# Nanobody mutations at a helical site on an archaeal cytidylate kinase

Target, an archaeal cytidylate kinase: MKITISGPPGSGTTTVAKIVAEKLGLKLISAGDVFRQLAAKKGMTVEEFSQYAEENPEIDRLIDQTQKEMAEKEKNVVVEGRLSGWFVKNADLKVWIFADPEVRYSRIAKREGKDLTVVRQETRLREEFEKRRYWKFYSIDIDNWTIYDLIINSGSFDAEGVVEIILKAVEVKKIKVDQK

Starting nanobody (VHH): DVQLVESGGGLVQPGGSLRLSCAASGRTFSTLSMGWFRQAPGKEREFVVAIDMDDITVDAVSLEGRFTISRDNAKNTVYLQINSLRPEDTAVYYCASKRGRYGGGGFLPSNMDYWGQGTLVTVSS

Numbering runs sequentially along each chain and follows no antibody scheme. Every structure and effect reported here is computed rather than measured.

The site is helical. On the target, acidic E54, E55 and D60 lie near P57 and R61, while another stretch presents hydrophobic L125, F129 and F137 among charged residues.

In the starting binder's CDR2, D52, I56 and V58 gather around target F129, and D54 forms a salt bridge with target R61. In CDR3, Y102 and F107 also meet target F129, and R101 pairs with target D60. Framework residue F47 rests against target L125. All mutations are in the binder, and the starting design is the first lead.

(1) T57S with G103R is predicted to make the binder bind the target better. In CDR2, serine keeps the backbone hydrogen bond that threonine made to target R132. In CDR3, a glycine with no stable contact becomes an arginine that forms a salt bridge with target D60, despite lying near the positive target R133. The new bridge is a plausible source of the gain, although neither mutation is tested alone. This candidate becomes the current lead.

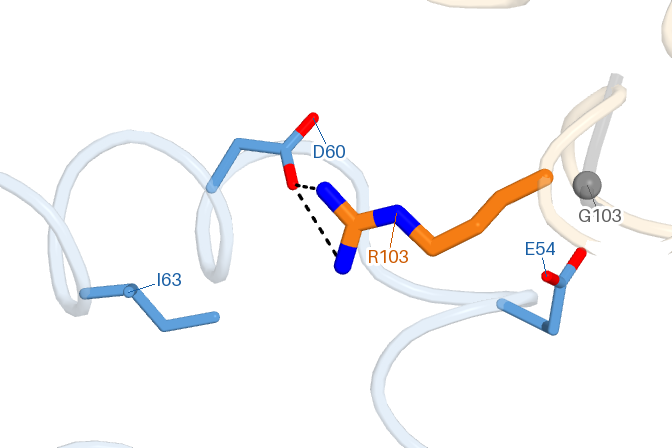
G103R beside target E54, D60 and I63, with the old side chain in gray, the new one in orange and target residues in blue. Only one of the repeated predictions is pictured each time, with dashes for its possible hydrogen bonds; the text follows the consensus of the predictions, so the two can differ.

(2) V58L with G100A, against the current lead, is predicted to bind far more weakly. The longer leucine in CDR2 keeps valine's contacts with target E128 and F129 and adds L125. In CDR3, A100 rests on target E54, which glycine only grazed, while binder M53 loses target E55. These modest changes do not explain so large a drop. Neither mutation is kept.

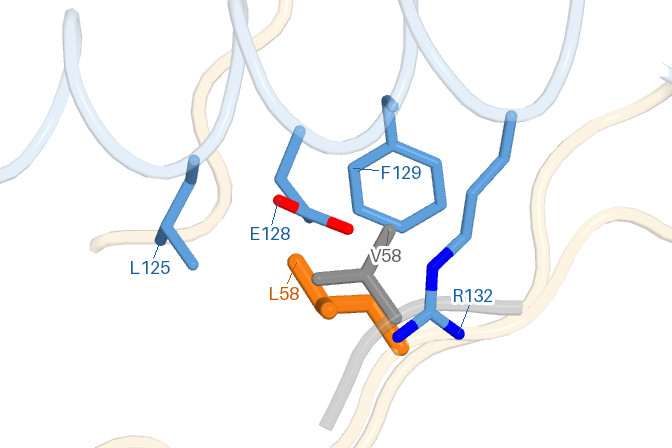
V58L with target L125, E128, F129 and R132.

(3) The S57V and V58K variant appears, in the prediction, to bind far less strongly than the current lead. It cannot be placed reliably on the target, so its contacts are unknown. In the lead, the S57 backbone bonds to target R132, and V58 lies against target E128 and F129. A charged lysine may be poorly suited to packing beside that aromatic ring, but S57V could also contribute. The lead is unchanged.

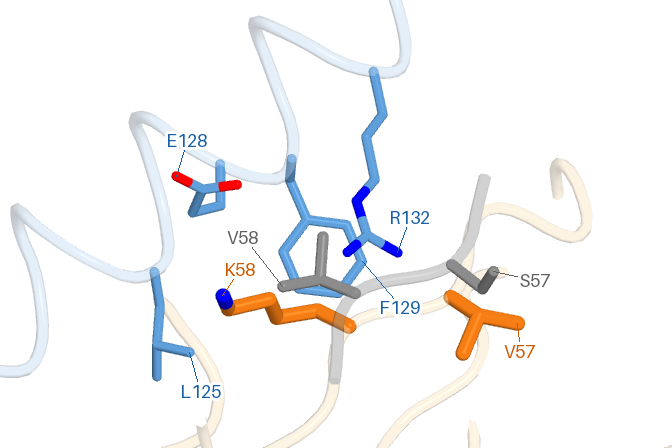
V58K and S57V with target L125, E128, F129 and R132.

(4) The candidate carrying D54N and G100A shows a large loss in computed affinity. Neutral asparagine retains target F137 and the backbone bond to K136, but gives up the R61 salt bridge and the P57 contact. A100 only brushes target E54. The binder shifts: its Y102 reaches target I63, its M53 leaves target E55, and its R101 loses target P57 and the backbone bond with target E54. Removing the charge may loosen an anchor, though G100A is also shared with candidate 2. Both mutations are dropped.

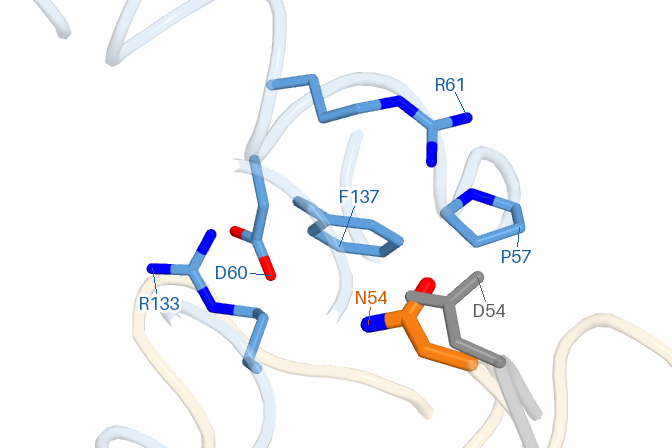
D54N with target P57, D60, R61, R133 and F137.

(5) M53W with D55G is predicted to make binding much worse. Methionine spans target E55 and P57, whereas tryptophan contacts only P57. Binder position 55 skims target K136 before and after, but the neighboring binder D54 loses its salt bridge to target R61. A bulky ring or a more flexible backbone may disturb this part of CDR2, and moving binder R103 away from target R133 evidently does not compensate. The lead stands.

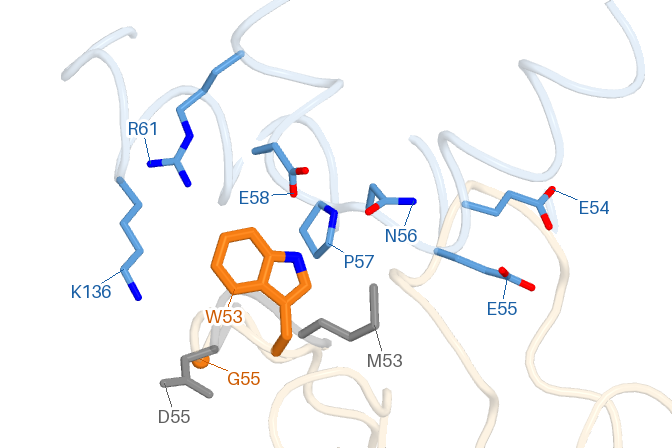
M53W and D55G with target residues including E55, P57, R61 and K136.

(6) S57A with F107L, against the current lead, is about equivalent in predicted binding. Alanine preserves the backbone bond to target R132, which needs no side-chain hydroxyl. In CDR3, leucine contacts target L125 where phenylalanine contacted F129. Binder I56 loses target R132 and K136, and binder Y102 loses target R126. The alternative hydrophobic contact may offset these losses, but the mutations are not carried forward.

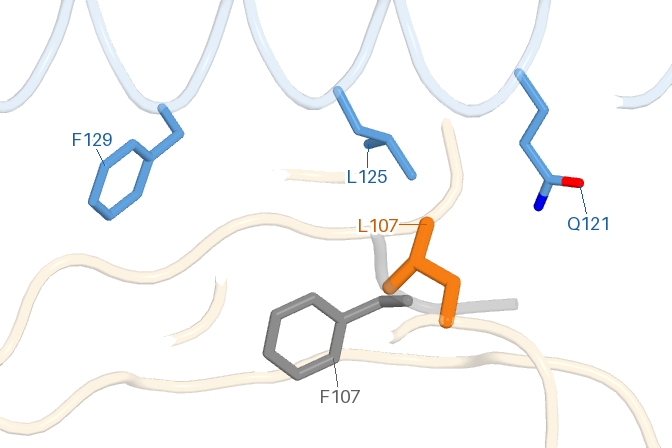
F107L with target Q121, L125 and F129.

(7) The V58T and F107D variant is expected to bind less strongly than the current lead. Threonine keeps target E128 and F129 and adds L125. Aspartate gives up the aromatic contact with target F129 and only grazes Q121 and E122. Binder K98 and R103 gain salt bridges to target E54, while binder Y102 loses target R126. The added bridges seem not to repay the loss of hydrophobic character around target F129, and the candidate is set aside.

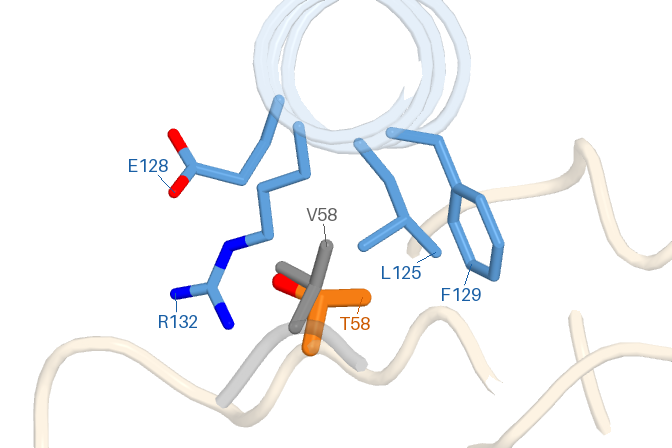
V58T with target L125, E128, F129 and R132.

(8) The candidate with D54G and Y102R shows a loss in modelled affinity. Glycine keeps only the backbone bond to target K136, losing P57, F137 and the R61 salt bridge. R102 still lies against target F129 but lacks tyrosine's contact with R126. Binder D59 gains a salt bridge to target R132. Removal of the D54 side chain is the likelier cost, since it supplied most of the lost interactions. The lead is retained.

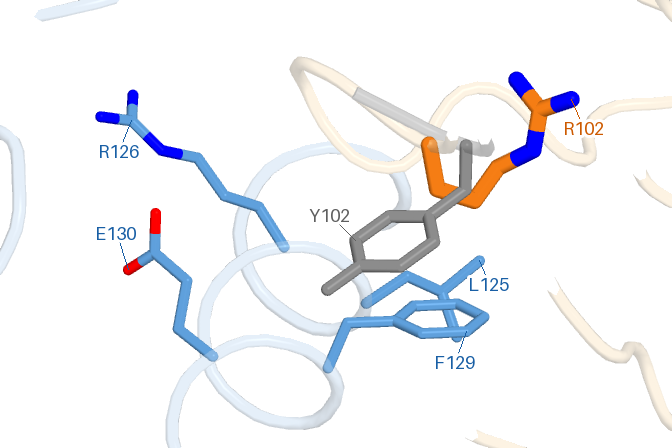
Y102R with target L125, R126, F129 and E130.

(9) V58L with R103G is predicted to worsen binding. Leucine again adds target L125, while the return to glycine removes a salt bridge to target D60. Elsewhere, binder F47, R101 and L108 lose target L125, P57 and V118, respectively. The result fits a useful role for R103, although V58L also appears in candidate 2 and may share responsibility. Neither mutation is adopted.

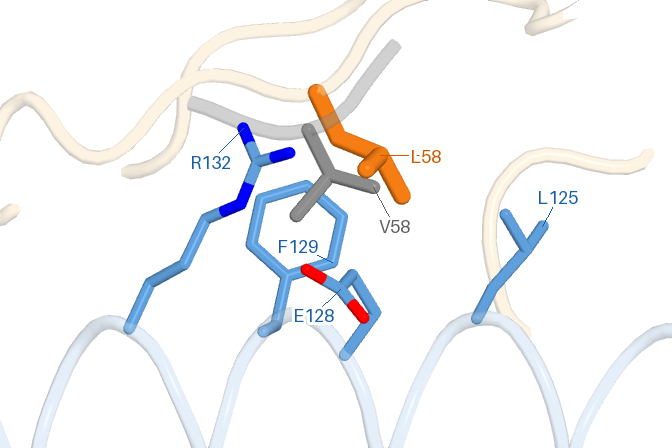
V58L with target L125, E128, F129 and R132.

(10) V58W, G100H and R101I together, against the current lead, give far weaker predicted binding. No dependable arrangement of the complex emerges. In the lead, R101 hydrogen bonds to the target backbone at A53 and E54, lies against P57 and pairs with D60. Isoleucine cannot supply the polar side-chain interactions, and the larger residues at binder positions 58 and 100 may crowd target F129 and E54. These effects cannot be separated, and all three mutations are discarded.

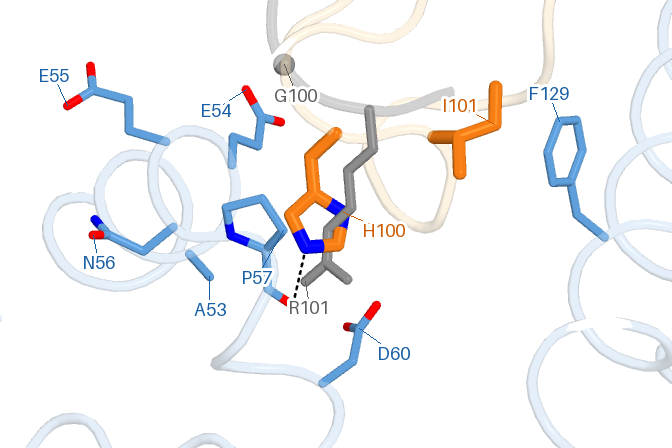
R101I and G100H with target residues including A53, E54, E55, P57 and D60.

(11) The D54G, S57T and Y102R variant appears, as modelled, to bind less strongly than the current lead. G54 again keeps only its backbone bond to target K136, and T57 preserves the one to target R132. Here R102 leaves target R126 and F129 to contact A53 and form a salt bridge with D60. That bridge apparently cannot replace what the D54 side chain provided. The lead remains in place.

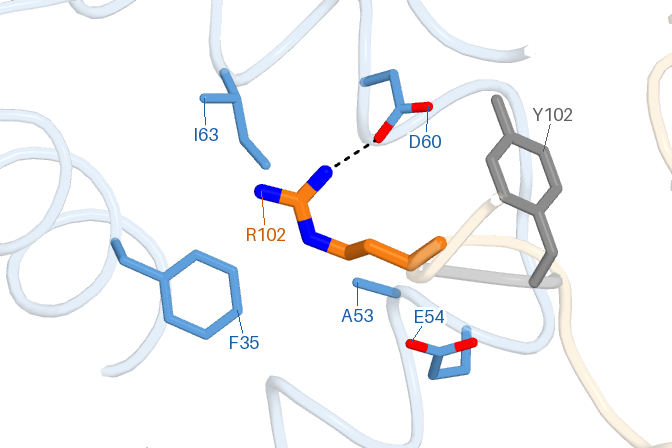
Y102R with target F35, A53, E54, D60 and I63, with the old binder superimposed on the new pose.

(12) The candidate with M53L and Y102R shows a gain in predicted affinity. Leucine retains methionine's contacts with target E55 and P57. R102 exchanges tyrosine's packing against target R126 and F129 for a backbone hydrogen bond to target E54, and binder D54 now sits near the like-charged target D60. Arginine may suit this acidic patch, though leucine could also contribute. The contrast with candidates 8 and 11 points to D54G as their liability. Both mutations enter the current lead.

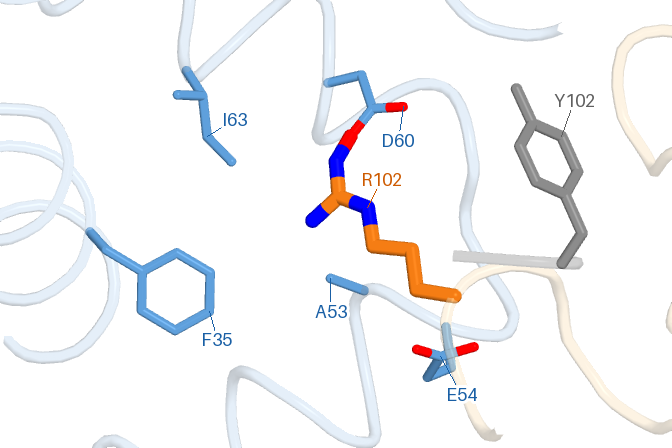
Y102R with target F35, A53, E54, D60 and I63, with the previous binder overlaid on the new pose.

(13) R102Y with N111S is predicted to make the binder bind worse. The restored tyrosine lies against target L125, R126 and F129 and bonds to the E122 backbone, but gives up the bond to target E54. S111 lacks asparagine's marginal contact with target E122, which binder L108 also loses. Binder R101 trades a hydrogen bond to target E54 for packing. Hydrogen bonding at the acidic patch may matter more than tyrosine's broader contacts, although N111S confounds the comparison. The lead keeps R102 and N111.

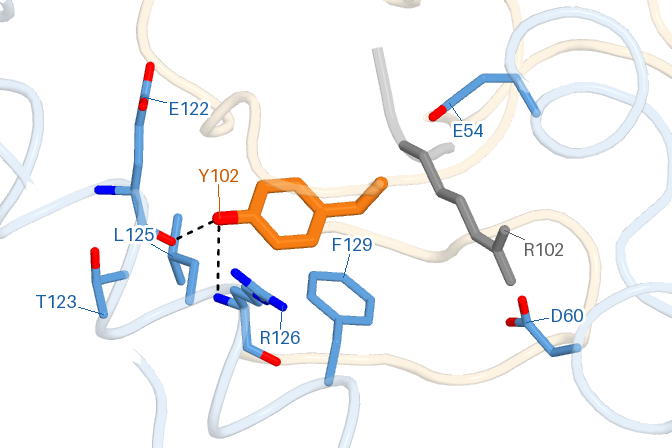
R102Y with target residues including E54, E122, L125, R126 and F129.

(14) R101H, S110K and N111D together, against the current lead, give stronger predicted binding. Histidine keeps the backbone bonds to target E54 and the P57 contact, replaces the D60 salt bridge with a hydrogen bond, and removes a positive charge near R133. Binder R102, however, now approaches target R133 and loses its bond to E54. Later in CDR3, K110 contacts target V118 and forms a salt bridge with E122, where serine had no stable partner. This added reach may outweigh placing the acidic D111 near the same glutamate, but no mutation is isolated. All three pass into the current lead.

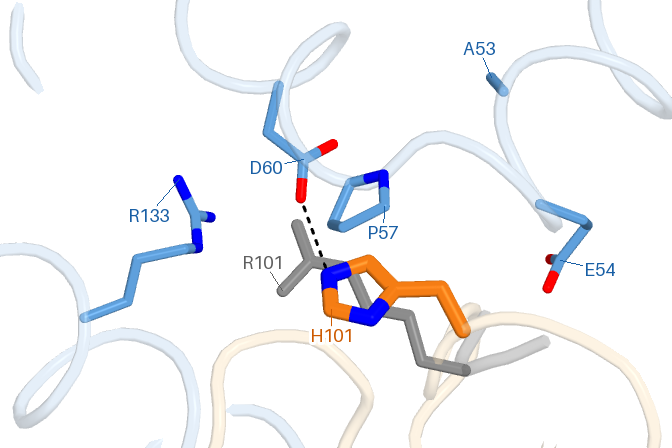
R101H with target A53, E54, P57, D60 and R133.

(15) The D52G, G104V and D111N variant is expected to bind far less strongly than the current lead. G52 hardly reaches target F129, against which aspartate packed, and V104, like the glycine it replaces, finds no stable partner. N111 removes the like charge near target E122. Binder H101 and R102 gain hydrogen bonds to target E54, but R102 loses target F129 and binder D54 loses its bridge to target R61. Weakened CDR2 support or an altered CDR3 shape could explain the drop. The candidate is not kept.

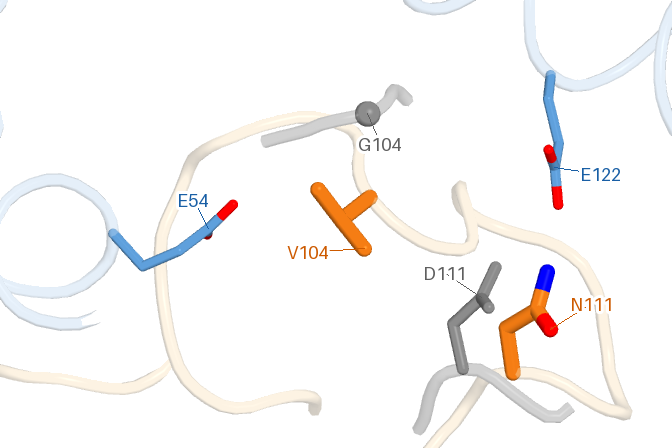
G104V and D111N with target E54 and E122.

(16) The candidate with A50G, I56Y and F107L shows a large loss in computed affinity. Its placement is too uncertain to assign contacts. In the lead, A50 grazes target F129, F107 rests against it, and I56 fits among target F129, R132, R133 and K136. Because F107L is tolerated in candidate 6, suspicion falls on the bulkier Y56, the flexible G50 or the combined disturbance around target F129. The lead is unchanged.

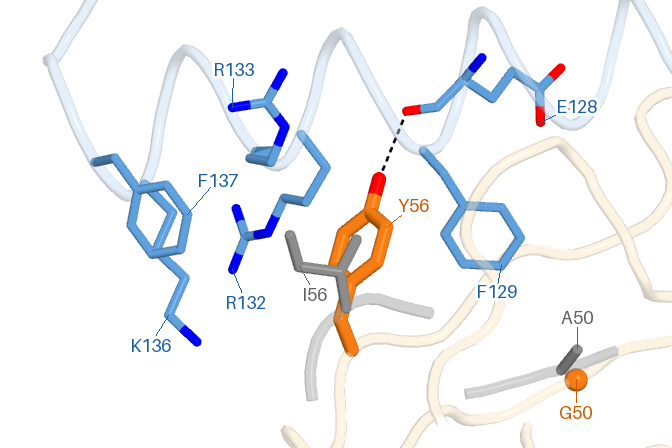
I56Y and A50G with target E128, F129, R132, R133, K136 and F137.

The best design overall is candidate 14, which is predicted to bind far better than the start and has a confidently modelled interface. It carries M53L, T57S, R101H, Y102R, G103R, S110K and N111D.

Final sequence: DVQLVESGGGLVQPGGSLRLSCAASGRTFSTLSMGWFRQAPGKEREFVVAIDLDDISVDAVSLEGRFTISRDNAKNTVYLQINSLRPEDTAVYYCASKRGHRRGGGFLPKDMDYWGQGTLVTVSS

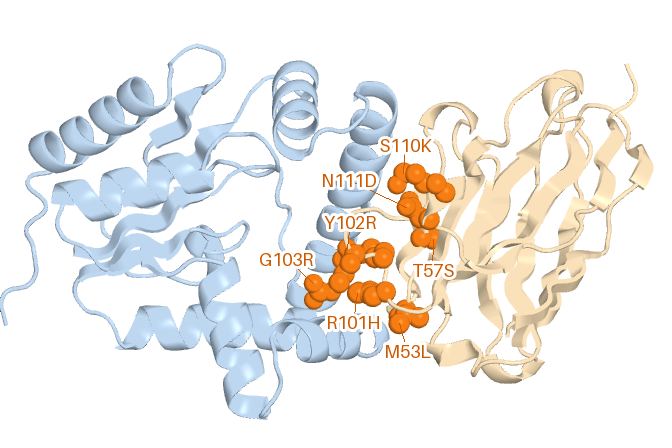
The whole final complex, with the target in pale blue, the binder in pale orange and side chains that differ from the start as orange spheres.

The predictions favor a binder that preserves close packing around target F129, using D52, I56, V58 and a hydrophobic residue at 107, where phenylalanine or leucine appears acceptable. In CDR2, they also favor aspartate at 54 to pair with target R61, and a medium-sized hydrophobic residue at 53 against target E55 and P57. Binder position 57 bonds through its backbone, and does so with serine, threonine or alanine.

In CDR3, the predictions favor polar and positive side chains facing the target's acidic residues. In the final model, H101 hydrogen bonds to target E54 and D60, R102 and R103 pair with target D60, R99 with target E55, and K110 with target E122.

The disfavored candidates remove the charge at binder position 54, strip the side chain from 52, replace V58 or G100, put large aromatics at 53 or 56, or make 107 acidic. Because these mutations all occur alongside others, each individual preference remains an inference.